# Reading a Minibinder Interface on a Photorhabdus Immunity Protein

The target is an immunity protein from Photorhabdus, possibly one domain of it. Immunity proteins typically protect a bacterium from a partner toxin. The binder is a 94-residue minibinder with three helices.

Target sequence: MTDITKLVQYLGETAEALVGNGEIPKGIFKFHFEGDESFNCELEKGITLVFDSESRRLNSIQLILIDIHGDYDEYNGDLPPPFLPSMDKATVRAEYGEPTATKDMIKAPVIGVIGGYDSYINRIKFYPNVEVIFIYDAYYRVRALTFNSI

Starting binder sequence: MLDLDFGLPDDQRLKVEIFFIKLEIAQNKSYILEAKGQKKLLKKFKKLIKSVKKAVDGAQRAGKPERLISIVDYFSKKRKLLNVEYNKIFGLNN

In silico complex, binder last:
């Protein structure tokens, strides 16, 4: 079982350091397209680690909680404190207040609903100096949970 | 007019909106390809659409809507190449 809180502590480490200390297997990195500003790996089902292409540092950890497109494996492990097993926009805002930044849901041709998100920079008590993003689906359920370096 | 507010400046927003209009045309062409039994090119069109969806979703999950510009730049080129293949099959000029 992957320790999410421990993974968040690796924000800022290089891909090479994480491979060298055994946290990430060698050879699992990929780009979405040539020249992408980031590369990533699927560490386990529903856990994506994203690295900046230039610095090669881990800058985003993404948990896929609800797969709305049928393209991803879902993370089925426990969520770390303070997160709840089933969250939606209303409960997120009730718990954490007005977000630092927010984006509304967008309906895009072909690809469908791109859910909005609420971002909380340095506002989640167990994650100081971390941006926590709650990504929603069309029904305002939290479909992904993201931990970014600031 | 499409309401695609990704938090981009107006000129970049227009570029993204045009891309999605053209992607919708590509999807309609994929329906035509399927109806005509053009399986090889159909697979390429479906792959384009899936790749755009994954890249856009990845940018959204990272909270980085600005990455949409590089996604649009890259996939506009791929879409144009597939459109050329489409036109050749049906005897059309761009």
């Amino acid at each position: 079982m992957t320790d999410i809180t421990k993974l968040v502590q690796y924000l800022g480490e290089t891909a090479e350091a994480l491979v060298g200390n055994g946290e990430i297997p060698k050879g699992i990195f990929k780009f979405h397209f040539e020249g992408d500003e980031s590369f990533n790996c699927e560490l386990e089902k529903g856990i994506t680690l994203v690295f900046d292409s230039e610095s090669r540092r881990l800058n985003s950890i993404q948990l896929i909680l609800i797969d709305i497109h049928g393209d991803y494996d879902e993370y089925n492990g426990d969520l770390p404190p303070p997160f709840l097993p089933s969250m939606d926009k209303a409960t997120v805002r009730a718990e954490y207040g007005e977000p630092t930044a927010t984006k509304d849901m967008i309906k895009a041709p072909v690809i469908g609903v791109i859910g909005g998100y609420d971002s909380y920079i340095n506002r989640i008590k167990f994650y100081p100096n971390v941006e926590v993003i709650f990504i929603y689906d069309a029904y305002y359920r939290v479909r992904a949970l993201t931990f970014n370096s600031i | 007019m499409l309401d695609l507010d990704f938090g981009l400046p107006d000129d970049q927003r227009l570029k993204v909106e045009i891309f999605f209009i053209k992607l919708e045309i590509a999807q309609n062409k994929s329906y035509i390809l399927e109806a005509k039994g053009q399986k090889k090119l159909l697979k390429k069109f479906k792959k384009l659409i899936k790749s755009v969806k994954k890249a856009v979703d990845g940018a959204q999950r990272a909270g980085k809507p600005e990455r949409l510009i590089s996604i649009v730049d890259y996939f506009s080129k791929k879409r144009k190449l597939l459109n050329v293949e489409y036109n050749k099959i049906f005897g059309l000029n761009n």

All structures and outcomes here are computed, not measured, so whether any of these designs really binds is unknown.

## The site

The target offers three kinds of surface. The first is greasy: I106, A108, P109, V110, I111 and I114. In the starting design it meets L2, L4 and F6 of the binder's first loop, and F20 and L23 of helix 1. The second is a loop region around the target's F33, which is covered by the binder's A55, I71, Y74 and F75. The third is more polar. There the binder's K50 forms a salt bridge with D71, D57 forms one with R143, and the end of helix 2 runs past Q62, T146 and N148.

Below, each mutant is compared with the parent, meaning the best design so far. A mutant becomes the new parent only if it is predicted to bind better.

## S51I/Q60M

This mutant, with two replacements in helix 2, is predicted to bind better than the starting design, and both are carried forward. S51 has no steady contact with the target, whereas I51 packs against the target's F33. Q60 rests on I114, and M60 rests on G115 instead. The likely reason is that nonpolar side chains suit this largely greasy surface better than serine and glutamine do, though the two effects cannot be separated. The gain comes even though K50 loses its salt bridge with D71.

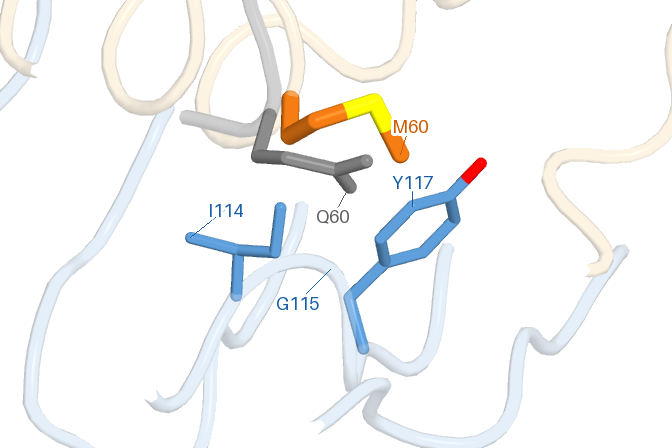
Close-up of Q60M beside the target's I114, G115 and Y117, with the old side chain gray, the new one orange and the target's residues blue. In every panel, a dashed line is a polar contact in that particular model; the text counts only contacts that most of the models share.

## M60L/R61H/G63V

With these three replacements at the end of helix 2 and just after it, the mutant is predicted to bind worse, so the parent stays. L60 moves back to I114. R61 in the parent hydrogen-bonds to the target's Q62 and Y72 and lies along I64, I135 and A144; H61 keeps only Q62 and I135, plus the backbone hydrogen bond to T146. V63 adds contact with Y117 and I133, where G63 hardly reaches. Histidine covers less of the target than arginine, but the contacts do not show which replacement is responsible.

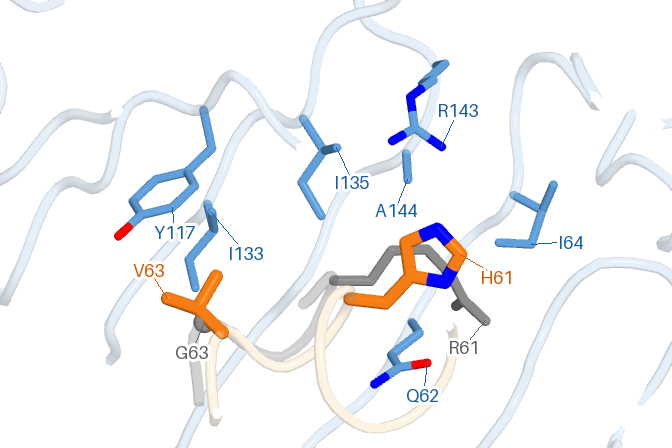
Close-up of R61H and G63V beside the target's Q62, I64, Y117, I133, I135, R143 and A144.

## L23W/A55I

Here helix 1 gains a tryptophan and helix 2 an isoleucine, and the mutant is predicted to bind worse than the parent, which is kept. L23 packs on the target's V110 and I111; W23 only grazes V110. I55 still meets H32, as A55 does, but the neighboring I51 loses F33 and M60 loses G115. Tryptophan may simply be too bulky for the space leucine fills, although A55I could also contribute.

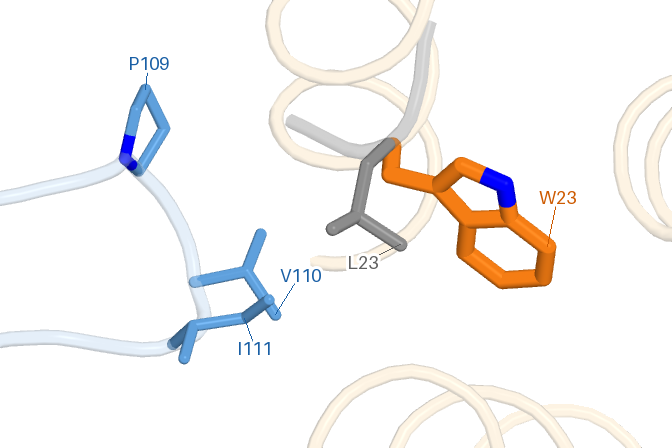
Close-up of L23W beside the target's P109, V110 and I111.

## Q27E/G58A

Changing Q27 in helix 1 and G58 in helix 2 gives a mutant predicted to bind about as well as the parent, so neither replacement is kept. E27 packs on the target's V110 just as Q27 does. A58 keeps the backbone hydrogen bond to the target's Q62. With the contacts unchanged, an even result is unsurprising.

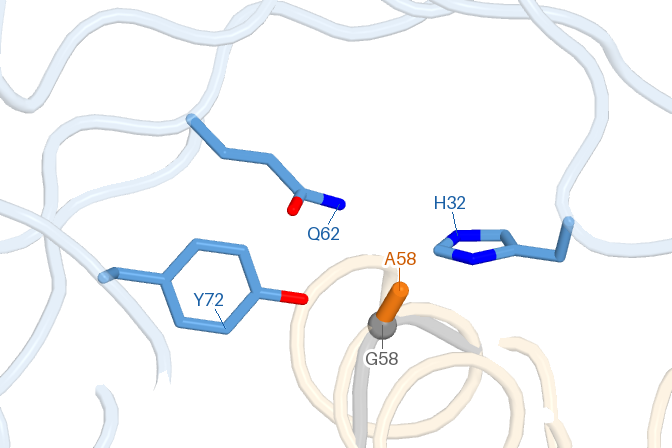
Close-up of G58A beside the target's H32, Q62 and Y72.

## K40E/I71V

This pair, one residue in helix 2 and one in helix 3, leaves predicted binding about the same, and the parent is retained. Neither K40 nor E40 has a steady contact with the target. V71 still packs on F33, as I71 does. Valine is slightly smaller but equally nonpolar, which probably explains why it serves here.

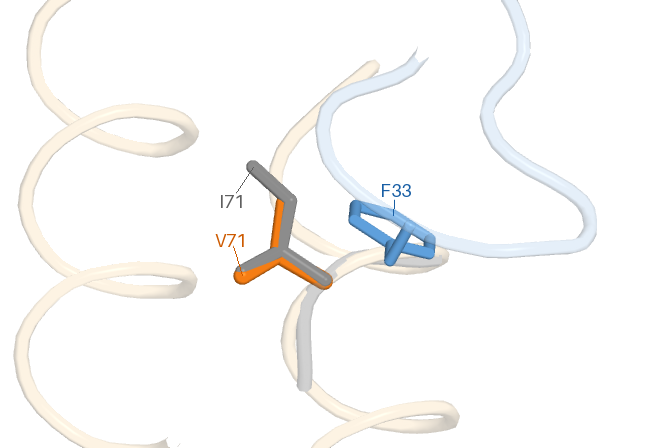
Close-up of I71V beside the target's F33.

## K53A/A62Q

The mutant carrying these two helix 2 replacements is predicted to bind better, and it becomes the parent. K53 makes a salt bridge with the target's D71 and a hydrogen bond to the backbone of H69. A53 gives up both and keeps only I111, while the binder's K50 now pairs with D71. At the other site, A62 offers just a backbone hydrogen bond to N148. Q62 keeps that and adds a hydrogen bond to N59 and contact with S60. A polar side chain plausibly suits these polar neighbors, though the gain cannot be assigned to A62Q alone.

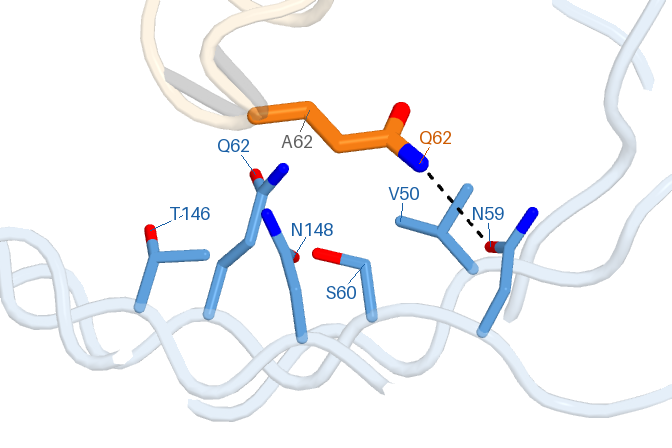
Close-up of A62Q beside the target's V50, N59, S60, Q62, T146 and N148.

## G58A/R67L

G58A returns, now with a replacement in helix 3, and predicted binding is about the same; the parent keeps G58 and R67. R67 forms a salt bridge with the target's D52 and a hydrogen bond to the backbone of E37. L67 loses both but packs on E37, and the binder's S70 gains a hydrogen bond to that same residue. These new contacts may offset the lost charge pairing.

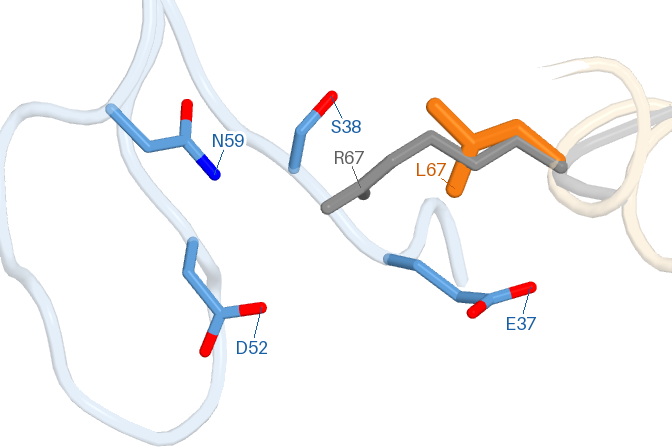
Close-up of R67L beside the target's E37, S38, D52 and N59.

## E17N/G58A/P65E

Combining replacements in all three helices gives a mutant predicted to bind better, and all three are carried forward. Residue 17 has no steady target contact before or after. A58 keeps its backbone hydrogen bond to the target's Q62 and now touches H32. The clearest change is at the start of helix 3: P65 has no steady contact, whereas E65 hydrogen-bonds to Y117 and packs on it. That added polar contact may help, but no single replacement is isolated. I51 loses its packing on F33 in this mutant.

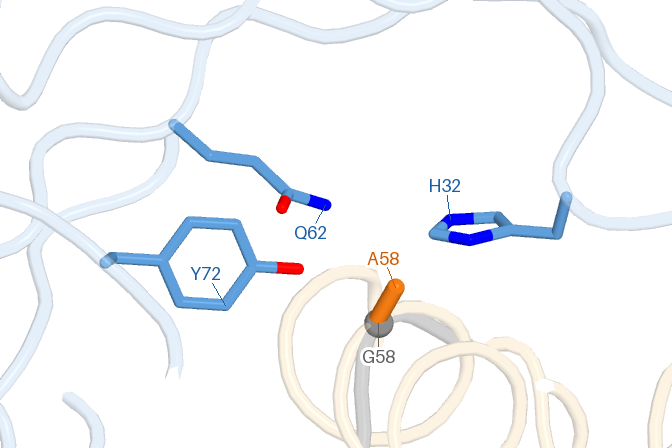
Close-up of G58A beside the target's H32, Q62 and Y72.

## D5Q/L23M

One replacement in the first loop and one in helix 1 yield a mutant predicted to bind about as well as the parent, which stays. Q5 gains a backbone hydrogen bond to the target's K103. M23 covers V110 and I111 as L23 does, being similarly nonpolar. E65 loses its contact with Y117, yet the overall prediction hardly moves.

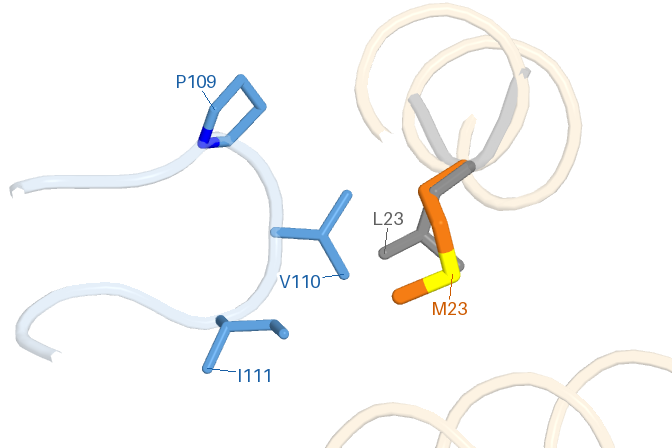
Close-up of L23M beside the target's P109, V110 and I111.

## F20I/E24I

With two isoleucines in helix 1, the mutant shows no clear change in predicted binding, and the parent is kept. F20 packs on the target's A108, P109 and I111, while I20 reaches only P109. I24 meets P109, as E24 does. Isoleucine is smaller than phenylalanine, which fits the reduced contact, but that loss does not translate into a worse prediction.

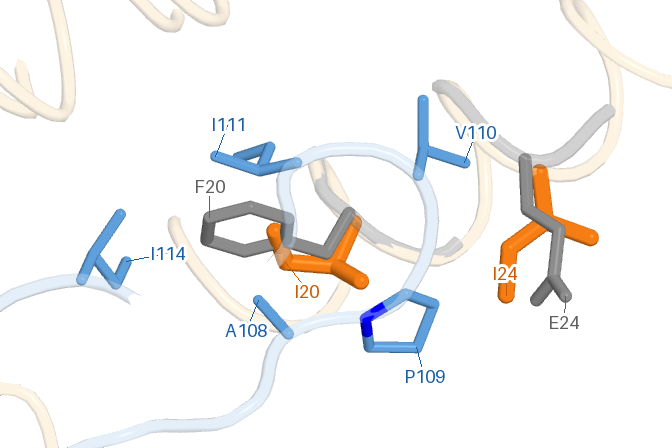
Close-up of F20I and E24I beside the target's A108, P109, V110, I111 and I114.

## E65K/R67G

These two helix 3 replacements give a mutant predicted to bind far worse, and the parent stands. In the parent, E65 contacts the target's Y117, and R67 forms salt bridges with E37 and D52. For the mutant, the prediction no longer settles on a trustworthy placement of the binder, so its new contacts cannot be read. E65K reverses a charge and R67G removes a side chain. Which matters more is unresolved, but losing the charge at 67 is unlikely to be enough, since R67L was tolerated.

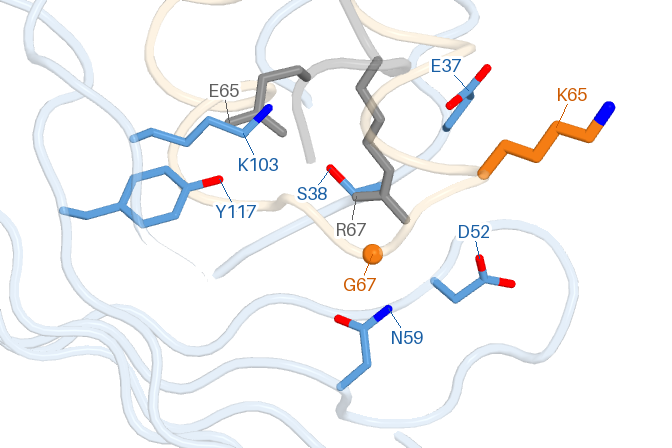
Close-up of R67G and E65K, with the mutant laid onto the earlier design's pose, beside the target's E37, S38, D52, N59, K103 and Y117.

## I51S/Q62A

Returning both helix 2 positions to their starting residues produces a mutant predicted to bind worse, so I51 and Q62 remain. I51 only brushes the target's H32 and F33 in this parent, and S51 has no steady contact. A62 keeps the backbone hydrogen bond to N148 but loses Q62's hydrogen bond to N59 and its packing on S60. The lost polar contacts are a plausible cause, though I51S may share the blame.

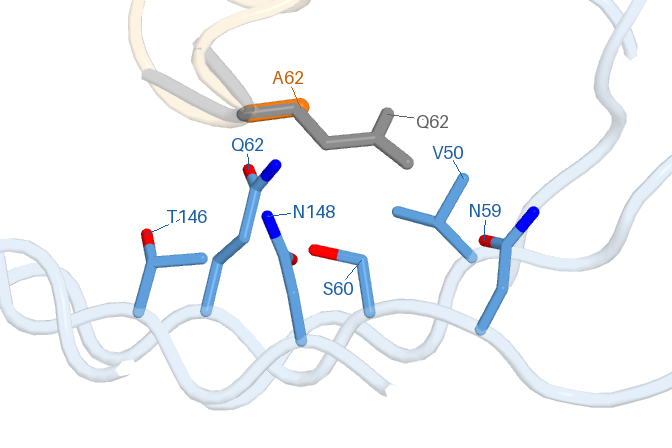
Close-up of Q62A beside the target's V50, N59, S60, Q62, T146 and N148.

## F20M/E24M/R61S

Two methionines in helix 1 and a serine in helix 2 leave predicted binding about the same, and the parent is unchanged. M20 keeps the target's A108 and I111 but not P109, while M24 stays on P109. S61 loses the side-chain hydrogen bonds to Q62 and Y72, yet keeps I135 and the backbone hydrogen bond to T146. The contacts do not explain why so large a loss at 61 costs so little.

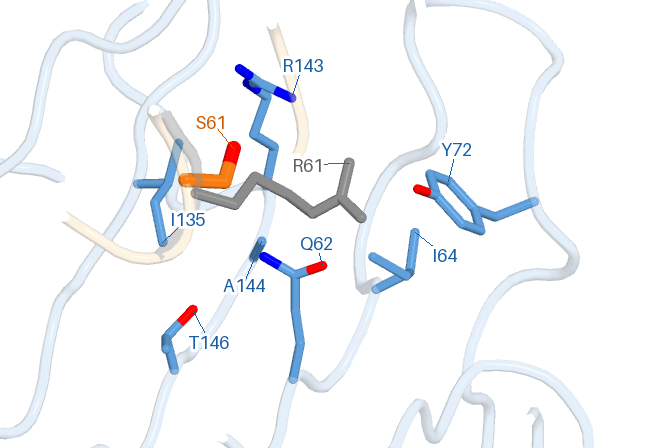
Close-up of R61S beside the target's Q62, I64, Y72, I135, R143, A144 and T146.

## R67Q/S70G

This helix 3 mutant is predicted to bind about as well as its parent, so R67 and S70 stay. Q67 just touches the target's E37 and no longer has the salt bridges to E37 and D52. G70 trades S70's packing on E37 for a faint contact with F33. The prediction appears not to depend strongly on these contacts at the edge of helix 3.

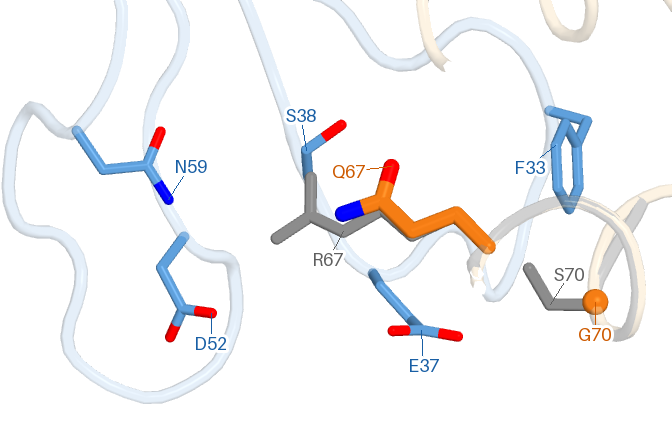
Close-up of R67Q and S70G beside the target's F33, E37, S38, D52 and N59.

## L4E/D5E/E65D

Two glutamates in the first loop and an aspartate in helix 3 give a mutant predicted to bind worse, and the parent is kept. L4 packs on the target's I106 and A108; E4 has no steady contact. E5 reaches I106 and K103 but sits near the like-charged D104. D65 exchanges Y117 for a salt bridge with K103. A charged residue at position 4 probably suits the greasy patch poorly, although the three effects are not separated.

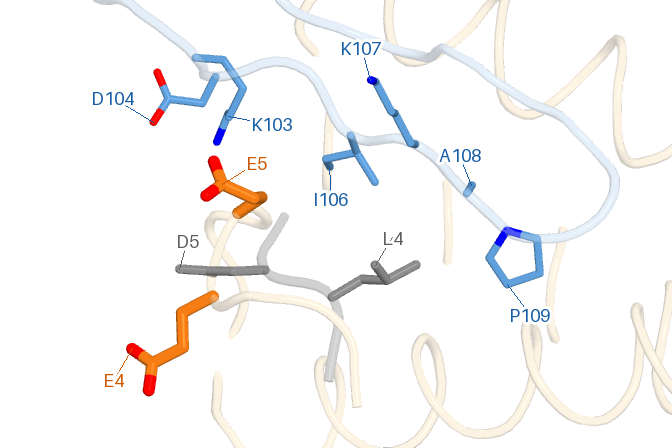
Close-up of D5E and L4E beside the target's K103, D104, I106, K107, A108 and P109.

## The final design

The overall best is the E17N/G58A/P65E mutant, which also carries S51I, Q60M, K53A and A62Q. It is predicted to bind far better than the starting design, with a confidently predicted interface.

Final binder sequence: MLDLDFGLPDDQRLKVNIFFIKLEIAQNKSYILEAKGQKKLLKKFKKLIKIVAKAVDAAMRQGKEERLISIVDYFSKKRKLLNVEYNKIFGLNN

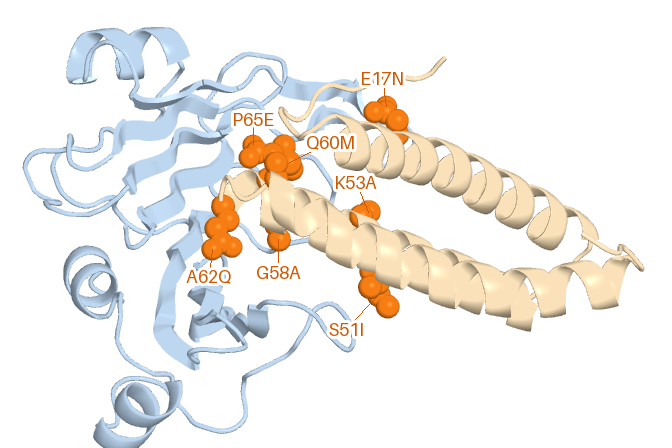
The whole final complex, with the target pale blue, the binder pale orange, and the side chains that differ from the start shown as orange spheres.

## What this target wants from a binder

The predictions favor a nonpolar face against the target's I106 to I114 stretch. Positions 4, 20 and 23 carry much of it. Leucine or methionine serves at 23, while tryptophan came with a worse prediction. Position 20 accepts phenylalanine, isoleucine or methionine. Glutamate at 4 is best avoided, with some doubt because it was tried only in company. Around the target's F33, a nonpolar residue at 71 works, and isoleucine at 51 looks preferable to serine.

At the end of helix 2, glutamine at 62 is the best-supported polar choice: it arrived with a gain, and its removal came with a loss, each time alongside another change. It suits the target's N59 and S60 while the backbone meets N148. Position 61 is less clear, since serine was tolerated but histidine appeared in a worse mutant.

In helix 3, glutamate at 65 can meet the target's Y117, and lysine there is a risk. Arginine at 67 can pair with E37 and D52, yet leucine and glutamine were tolerated. Glycine at 67 appeared only in the far worse mutant with E65K, so its own effect remains unknown.